Mutating an antibody Fv against an Olsenella JAB domain-containing protein

The target is a JAB domain-containing protein from Olsenella, possibly a single domain of it: MQIPVMQIELVQHGIIDVNVDSPYVYGVETANRVFTSTLGRMNTEVVGLLYLDSTHKVIGYSTIAMGAVDRVTSSVAQIIRTALLSNASYIIVAHNHPSGVCEITEPDIALTKRIGAAAQLMDISLIDSLVVCPSGEFASIRESMGRKQ

The starting heavy (HC) and light (LC) chains, each numbered sequentially, are: VH: DVQLQESGPSLVKPSQTLSLTCSVTGDFNPFQWISWIRKFPGNRLEYMGYVFYNGRTLYNPSLKSRISITRDTSKNQYYLDLNSVTTEDTATYYCANYGLSYWGQGTLVTVSA VL: DIVLTQSPATLSVTPGNSVSLSCRASQSVYKNFHWYQQKSHESPRLLIKYASRLDSGIPSRFSGSGSGTDFTLSINSVETEDFGMYFCQQYGNFPLTFGGGTKLEIK

Modelled complex:
């Protein structure tokens, strides 16, 4: 009996050059600078994933569901698979709205909760989830969830 | 609403361990990340470190050998232990969320014989 | 550690006048930078996030500017409730650090 031997790996697909002074990301503004450079001008809804090691050093970036008119809710498995393969300790996710409006929606909050719960089960920490705009503006879903008054 | 409240002793003797609790009220939040900050006499603030909901921590290197930040997720409580204290550890201790946008009221801890 | 230097240490102002508070970082933090107010016997209150964005509920007389190493907090037409301590804070690098504070007091 012959059994295929399978291996799973990430393959570097390119390099993005972002004008930041440090490879460590502790602040959401640094993350937004990355996402604005990659997602901010897209005319379709795309998810960006920034993954960090245990020292907050950037270890990679991926675009998920690029070019598809797919609801972001189908991206959780792809986000977690990529984070696991990269051996990420922390992730930051972002998506654009094709409208260009940085308004957080209930579906955005629901997706963020699903990503956070899945990440936590895998010992991966979700630092923030952002809605990004072409102007460089952003909205932090983390902040919106902490501001019930 | 998210509310944070520090509790613990107000007086600790030198060489002992300072132990504080941060009680957090509110619904589960995947971004629940609790920081400890202290304010010394003379208004100097020091970031001590954080613990994430899943137990992951990062500590200020100046405190690395003495600090432990832990949590009990069933009680939604977060703990600060600072070992081998001296009078220089006298400060008001605060817990705060990740973005430091919500702070507890603070608790003054005096270290003296 | 990134050192934040606030100036002046004390600023005396008559209510109704405008002021600016300065904070300089020892290396660039881009816009990973906040301003806090702390009145006597109170906890720090977030005023300005991301260098220039007002936190929810903060009066529009407050504004922030800057990027990189030089940051300014401005208060148009100071009110009696504005007196107290103001701290800058960076989160561009770990550990997070705070400035030494500026005391805003009545002239």
């Amino acid at each position: 009996m012959q059994i295929p031997v399978m291996q799973i790996e990430l393959v570097q697909h390119g390099i993005i050059d972002v004008n930041v002074d440090s490879p460590y990301v502790y602040g959401v503004e640094t993350a937004n600078r990355v996402f604005t450079s990659t997602l901010g001008r897209m005319n379709t809804e795309v998810v960006g994933l920034l993954y960090l090691d245990s020292t907050h050093k950037v270890i990679g970036y991926s675009t998920i569901a690029m070019g598809a008119v797919d609801r972001v809710t189908s991206s959780v498995a792809q986000i977690i698979r990529t984070a696991l393969l990269s051996n990420a300790s922390y992730i930051i996710v972002a998506h654009n709205h094709p409208s260009g409006v940085c308004e957080i929606t209930e579906p955005d909050i629901a997706l963020t909760k699903r990503i956070g719960a899945a990440a936590q089960l895998m010992d991966i920490s979700l630092i923030d989830s952002l809605v990004v705009c072409p102007s460089g503006e952003f909205a932090s879903i983390r902040e919106s969830m902490g501001r019930k008054q | 609403d998210v509310q944070l409240q520090e509790s613990g002793p107000s007086l600790v003797k030198p060489s002992q361990t300072l132990s504080l609790t941060c009680s957090v009220t509110g619904d589960f939040n995947p971004f629940q990340w609790i920081s400890w900050i202290r304010k010394f006499p003379g208004n100097r603030l020091e970031y001590m470190g954080y613990v994430f909901y899943n137990g992951r921590t990062l500590y200020n290197p100046s405190l690395k050998s003495r600090i432990s930040i832990t949590r009990d997720t069933s009680k939604n409580q977060y703990y600060l232990d600072l070992n081998s204290v001296t009078t220089e550890d006298t400060a008001t201790y605060y817990c705060a969320n990740y973005g430091l946008s919500y702070w507890g009221q603070g608790t003054l801890v005096t270290v003296s014989a | 550690d990134i050192v934040l230097t606030q100036s002046p240490a004390t600023l005396s102002v008559t209510p109704g006048n405008s002021v600016s508070l300065s904070c300089r970082a020892s290396q660039s933090v881009y816009k990973n930078f906040h301003w806090y107010q702390q009145k006597s016997h109170e906890s720090p209150r977030l005023l300005i996030k991301y260098a220039s964005r007002l936190d929810s509920g903060i009066p529009s007389r407050f504004s922030g500017s800057g990027s990189g190493t030089d940051f300014t907090l401005s208060i148009n037409s100071v009110e009696t409730e504005d007196f107290g301590m103001y701290f800058c804070q960076q989160y561009g690098n770990f550990p997070l650090t705070f400035g030494g504070g500026t005391k805003l007091e009545i002239k």

Every structure and every change in binding here comes from computation, not measurement.

1. Q: HC R56V replaces a CDR-H2 arginine that lies against target Ser89 and Tyr90 and hydrogen-bonds to Ser89 and the Asp123 backbone. What is your best estimate: does it strengthen, weaken or preserve binding? A: Weakens it greatly, by this prediction. HC Val56 only grazes target Tyr90 and Ser125, probably because it lacks both arginine's reach and its hydrogen-bond donors. The starting sequence remains the working design.

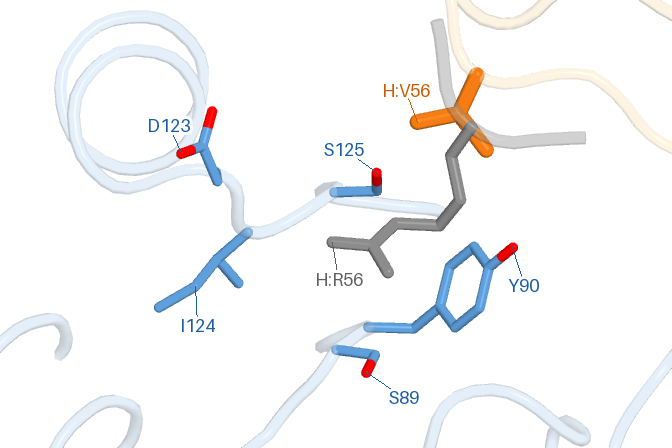
HC R56V beside target Ser89, Tyr90 and Asp123, with the old side chain gray, the new one orange and target residues blue. Here and below, any dashes link polar atoms that lie close in one sampled model; the text goes by what most predictions agree on, which may be fewer bonds.

2. Q: LC Y50F removes the hydroxyl from a CDR-L2 tyrosine that touches target Val28, Glu29, Phe138 and Glu143 and hydrogen-bonds to Glu143. Does it improve binding? A: No, it is predicted to be roughly neutral. LC Phe50 loses Glu143 but keeps the other contacts, suggesting that the ring matters more than the hydroxyl. The tyrosine stays.

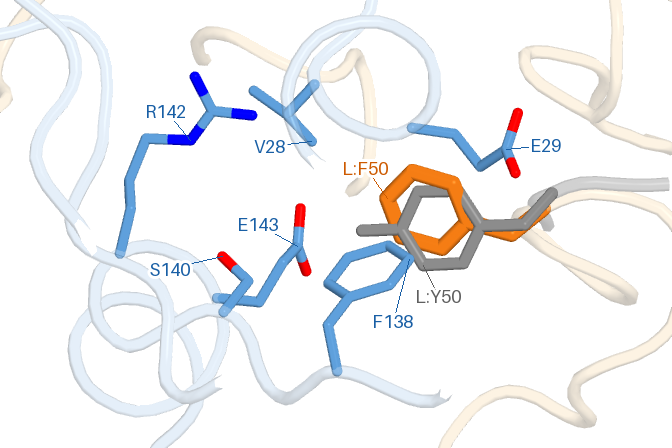
LC Y50F with target Val28, Glu29, Phe138 and Glu143.

3. Q: HC Y98R changes a CDR-H3 tyrosine that rests on target Arg142. Is that bad news for binding? A: Yes, predicted binding suffers badly. HC Arg98 reaches target Ile127 and hydrogen-bonds to its backbone, but also brings a positive charge close to Arg142. Repulsion plausibly outweighs the new bond, and the mutation is dropped.

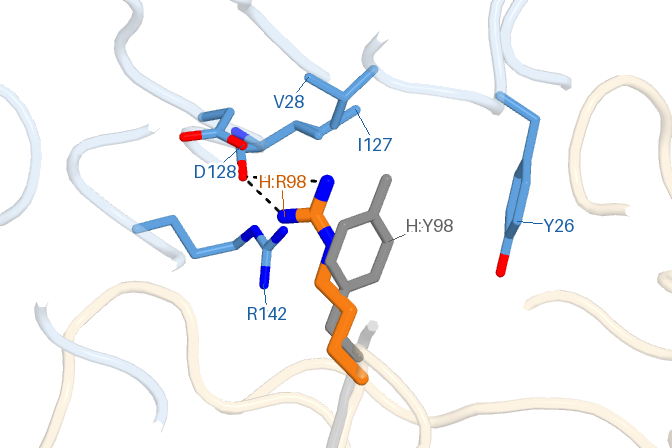
HC Y98R with target Ile127, Asp128 and Arg142.

4. Q: LC G92L adds a side chain in CDR-L3, where glycine only brushes target Tyr24 and Tyr26. Does it help or hurt? A: Neither, as modelled. LC Leu92 meets target Ser22, and LC Asn93 hydrogen-bonds to the same serine, but LC Asn32 loses its contact with target Gly27 and its bond to the Glu29 backbone. Gains and losses may cancel, and the working design is unchanged.

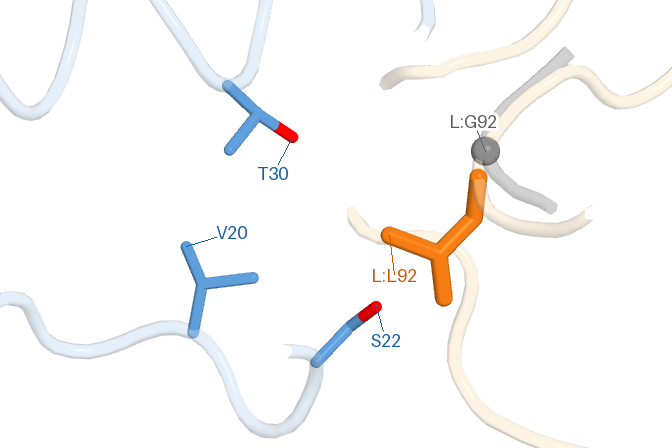
LC G92L with target Val20, Ser22 and Thr30.

5. Q: This variant combines HC R56L, LC Y50Q and LC Y91I. The arginine holds target Ser89, Tyr90 and Asp123, LC Tyr50 covers the patch around target Phe138, and LC Tyr91 in CDR-L3 lies on target Gly27. Is complex formation favoured or disfavoured? A: Strongly disfavoured, in the prediction. No reliable pose emerges, so there are no new contacts to read. Losing the arginine is a suspect, given variant 1, but the blame cannot be divided. None of the mutations is kept.

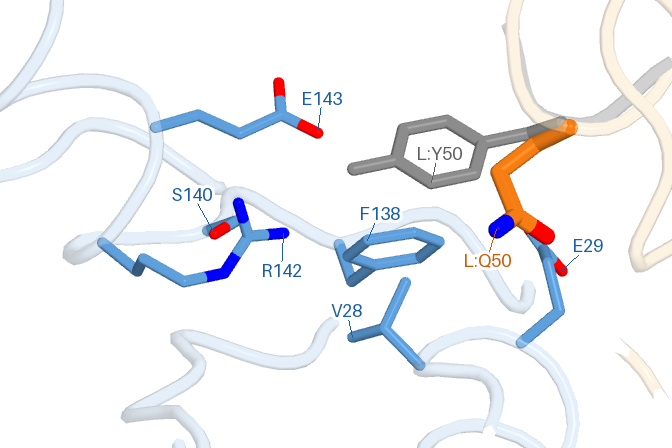
LC Y50Q near target Val28, Glu29, Phe138 and Glu143, with the variant laid onto the earlier design's pose.

6. Q: HC Y53W, HC R56L and LC F94V alter a CDR-H2 tyrosine on target Gln120, the arginine beside target Ser89 and Tyr90, and a CDR-L3 phenylalanine on target Tyr26. Would you expect stronger, weaker or unchanged binding? A: Far weaker, by this estimate. The complex again has no dependable arrangement. HC R56L is shared with variant 5, which is suggestive but does not clear the other mutations. The working design stands.

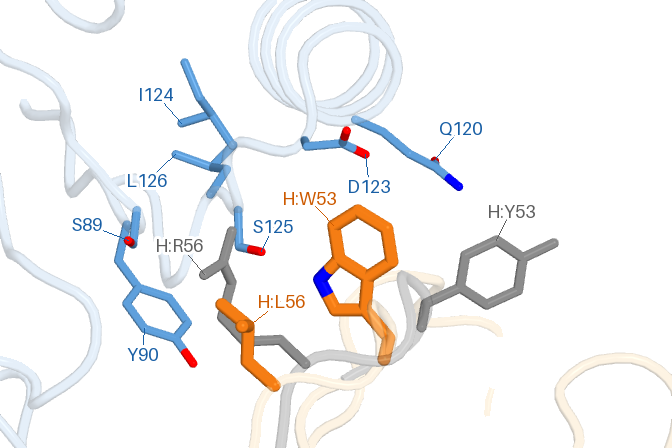
HC R56L and HC Y53W with target Ser89, Tyr90, Gln120 and Asp123.

7. Q: HC N29D puts a negative charge in CDR-H1, where asparagine hardly reaches target Met145 and Gly146. Does it improve binding? A: Yes, according to the prediction. HC Asp29 forms a salt bridge with target Arg142, while HC Phe31 shifts toward target Ala117 and Gln120, and HC Tyr98 meets target Asp128. Adding a complementary charge with almost no change in size is the likely benefit. This becomes the working design.

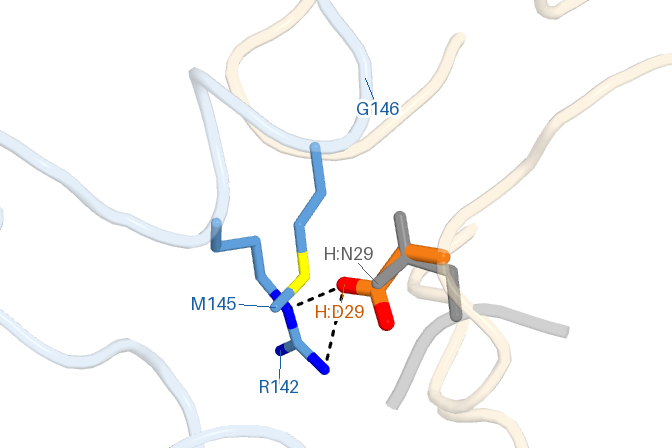
HC N29D with target Arg142, Met145 and Gly146.

8. Q: HC Y98W enlarges a ring that now contacts target Asp128 and Arg142 and hydrogen-bonds to Asp128. Is this bad news for binding? A: Yes, computed binding falls. HC Trp98 keeps Arg142 but loses Asp128, and the HC Asp29 salt bridge disappears. The bulkier ring, lacking a hydroxyl, seems to fit this polar spot less well, so tyrosine is retained.

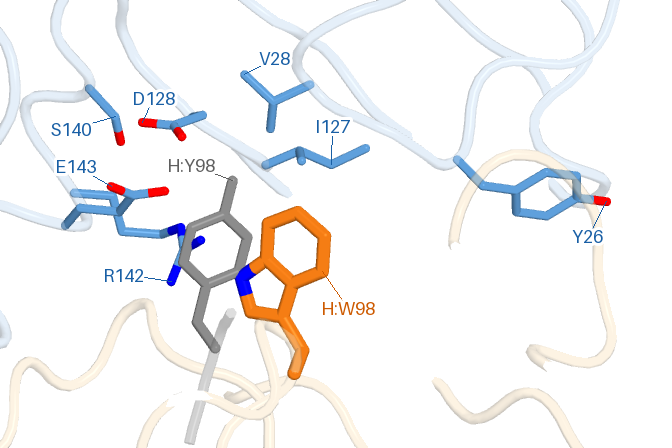
HC Y98W with target Ile127, Asp128 and Arg142.

9. Q: HC F31L, HC Y98R and LC Y50L each remove an aromatic ring. HC Phe31 in CDR-H1 lies along target Gly116, Ala117 and Gln120, HC Tyr98 touches target Asp128 and Arg142, and LC Tyr50 touches target Val28, Phe138 and Glu143. Do they help or hurt? A: They are predicted to hurt severely. HC Leu31 settles on target Leu126, Arg142 and Met145, and LC Leu50 contacts only target Glu29 and Phe138. HC Arg98 makes a salt bridge with target Asp128 but again crowds Arg142. That repulsion may contribute, as in variant 3, though no mutation is isolated here. The variant is set aside.

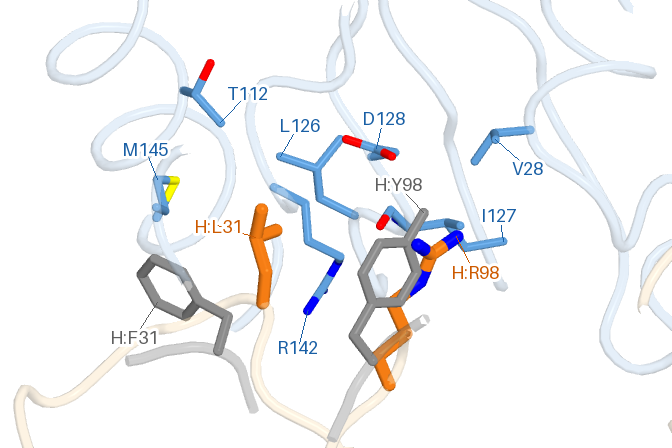
HC F31L and HC Y98R with target Leu126, Asp128, Arg142 and Met145.

10. Q: LC Y30W replaces a CDR-L1 tyrosine that sits against target Val20 and Arg33 and hydrogen-bonds to the Asp21 backbone. Is complex formation favoured or disfavoured? A: Disfavoured, as computed. LC Trp30 lies on target Glu29 and Arg33, giving up Val20 and the backbone bond, while LC Lys31 and LC Asn32 lose contacts with Glu29. The larger ring probably unsettles its neighbours, and the tyrosine stays.

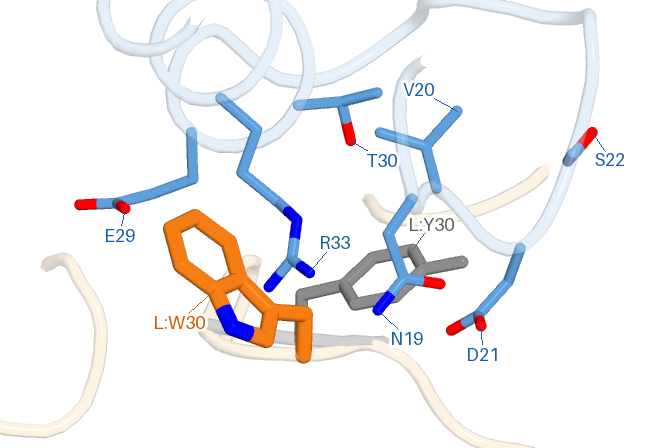
LC Y30W with target Val20, Asp21, Glu29 and Arg33.

11. Q: HC D29N, HC W33F and HC R56K change the aspartate paired with target Arg142, a CDR-H1 tryptophan on target Ile127, and the arginine that now also forms a salt bridge with target Asp123. Do you estimate that they strengthen, weaken or preserve binding? A: Weaken it, by this prediction. HC Asn29 loses its salt bridge, and HC Phe33 finds no lasting contact. HC Lys56 still touches target Ser89 and Tyr90 and bonds to the Asp123 backbone, but lacks the salt bridge. Each loss could contribute, and the working design is kept.

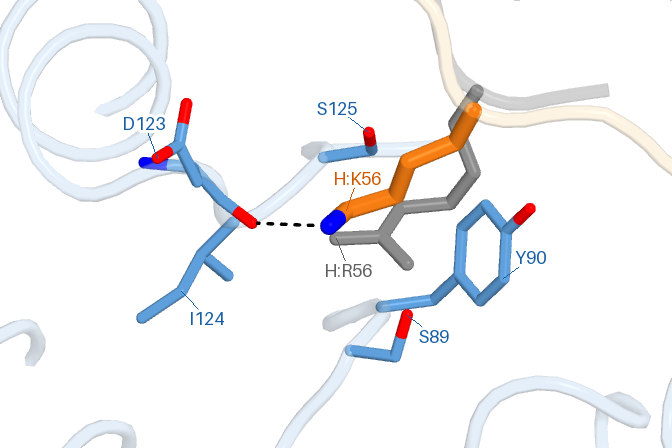
HC R56K with target Ser89, Tyr90 and Asp123.

12. Q: HC Y53L replaces the CDR-H2 ring resting on target Gln120. Does it improve binding? A: No, it makes predicted binding worse. HC Leu53 still touches Gln120, so the local contact does not explain the result. The cost may be indirect, since HC Phe31 shifts and HC Asp29 loses its salt bridge with target Arg142. The mutation is not adopted.

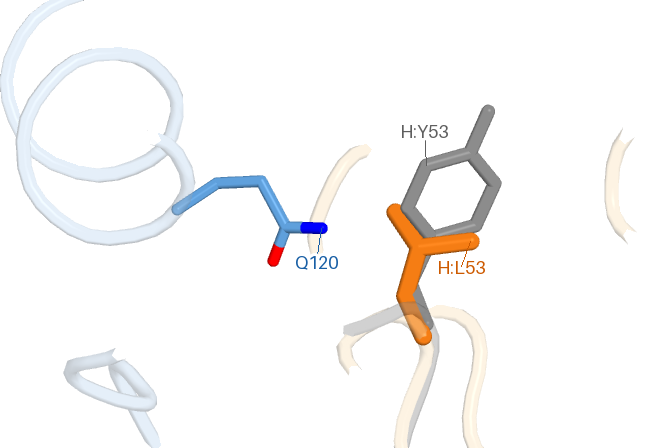
HC Y53L with target Gln120.

13. Q: LC G92V puts a small branched side chain where glycine barely reaches target Tyr26. Is that bad news for binding? A: No, good news: predicted binding rises. LC Val92 only skims target Tyr26, Gly27 and Thr30, although LC Asn93 now leans on Tyr26. These contacts explain little. Valine may steady the loop without the disturbance to LC Asn32 seen with leucine. It joins HC N29D in the working design.

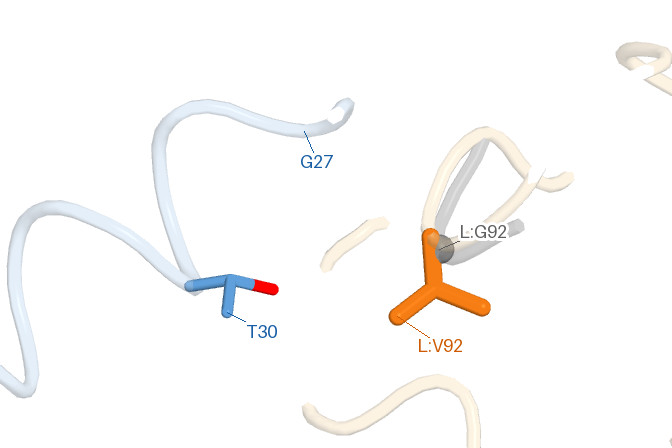
LC G92V with target Gly27 and Thr30.

14. Q: This variant carries HC Y53I, HC T57S and LC N32V. HC Tyr53 rests on target Gln120, and HC Thr57 in CDR-H2 grazes target Tyr90. LC Asn32 in CDR-L1 touches target Gly27 and Glu29 and hydrogen-bonds to Thr30 and the Glu29 backbone. Do the mutations help or hurt? A: They hurt greatly in the prediction, which yields no trustworthy pose. Valine cannot make asparagine's side-chain hydrogen bonds, and removing the HC Tyr53 ring is costly in variant 12, so either or both may be responsible. Nothing is carried forward.

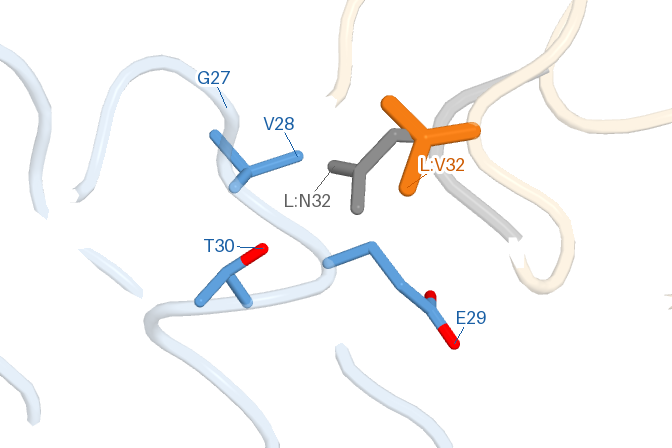
LC N32V with target Gly27, Val28, Glu29 and Thr30.

15. Q: HC S101E, LC Y91D and LC V92Y come together. HC Ser101 in CDR-H3 scarcely meets target Arg147. LC Tyr91 lies on target Tyr26 and makes a backbone-to-backbone hydrogen bond with Gly27, and LC Val92 skims target Tyr26, Gly27 and Thr30. Is complex formation favoured or disfavoured? A: Favoured, as modelled. HC Glu101 forms a salt bridge with target Arg142, despite the like charge of Glu143 nearby. LC Asp91 keeps the Gly27 bond, and LC Tyr92 rests on target Ser22 and hydrogen-bonds to the Asp21 and Ser22 backbones. The new polar contacts are plausible causes, but no single mutation can take the credit. All three are kept.

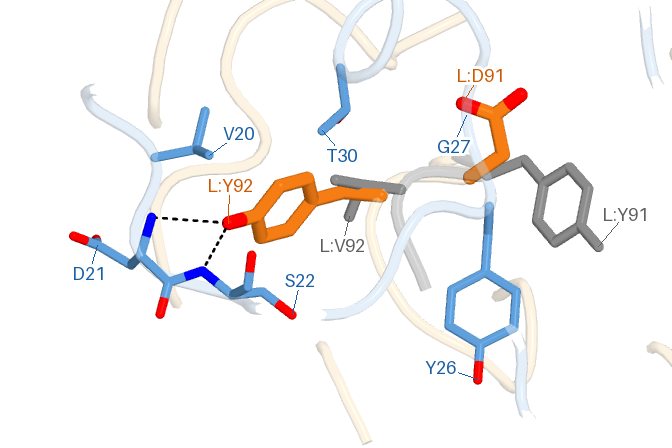
LC V92Y and LC Y91D with target Asp21, Ser22, Tyr26 and Gly27.

Variant 15 is the best design overall, with a confidently modelled interface and far better predicted binding than the start. It carries HC N29D, HC S101E, LC Y91D and LC G92Y: VH: DVQLQESGPSLVKPSQTLSLTCSVTGDFDPFQWISWIRKFPGNRLEYMGYVFYNGRTLYNPSLKSRISITRDTSKNQYYLDLNSVTTEDTATYYCANYGLEYWGQGTLVTVSA VL: DIVLTQSPATLSVTPGNSVSLSCRASQSVYKNFHWYQQKSHESPRLLIKYASRLDSGIPSRFSGSGSGTDFTLSINSVETEDFGMYFCQQDYNFPLTFGGGTKLEIK

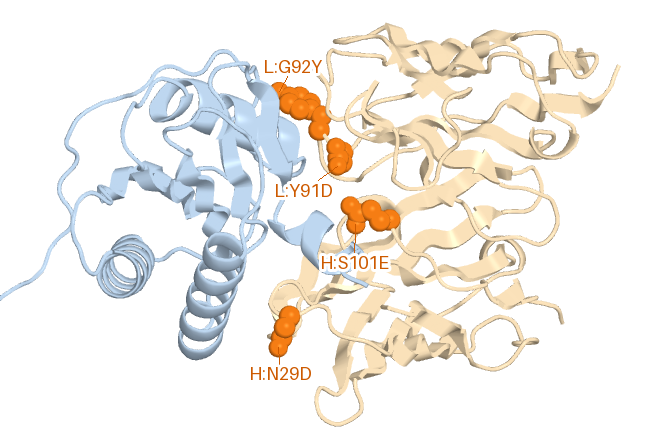
The whole final complex, with the target pale blue, the binder pale orange and side chains that differ from the start as orange spheres.

What does this target want from a binder? The predictions favour an acidic partner for target Arg142. HC Asp29 supplies one at first, while in the final model the salt bridge comes from HC Glu101. They also favour arginine at HC 56, whose length and hydrogen-bond donors suit target Ser89, Tyr90 and Asp123.

Aromatic side chains carry much of the remaining modelled interface. Tyrosine is preferred to the alternatives tried at HC 98, beside target Arg142, at HC 53, on target Gln120, and at LC 30, by target Val20 and Arg33. At LC 50, on target Phe138, phenylalanine does about as well as tyrosine. HC Phe31 and HC Trp33 against target Ile127, LC Phe94 on target Tyr26, and the polar LC Asn32 at target Glu29 and Thr30 are sensible to keep, though none is tested alone. LC 92 has room for a side chain: valine helps by itself, leucine is neutral, and tyrosine reaches the target's Asp21 and Ser22 backbone as part of a favourable combination.

The predictions argue against a positive charge at HC 98, a hydrophobic replacement at HC 56, leucine at HC 53, and tryptophan at HC 98 or LC 30.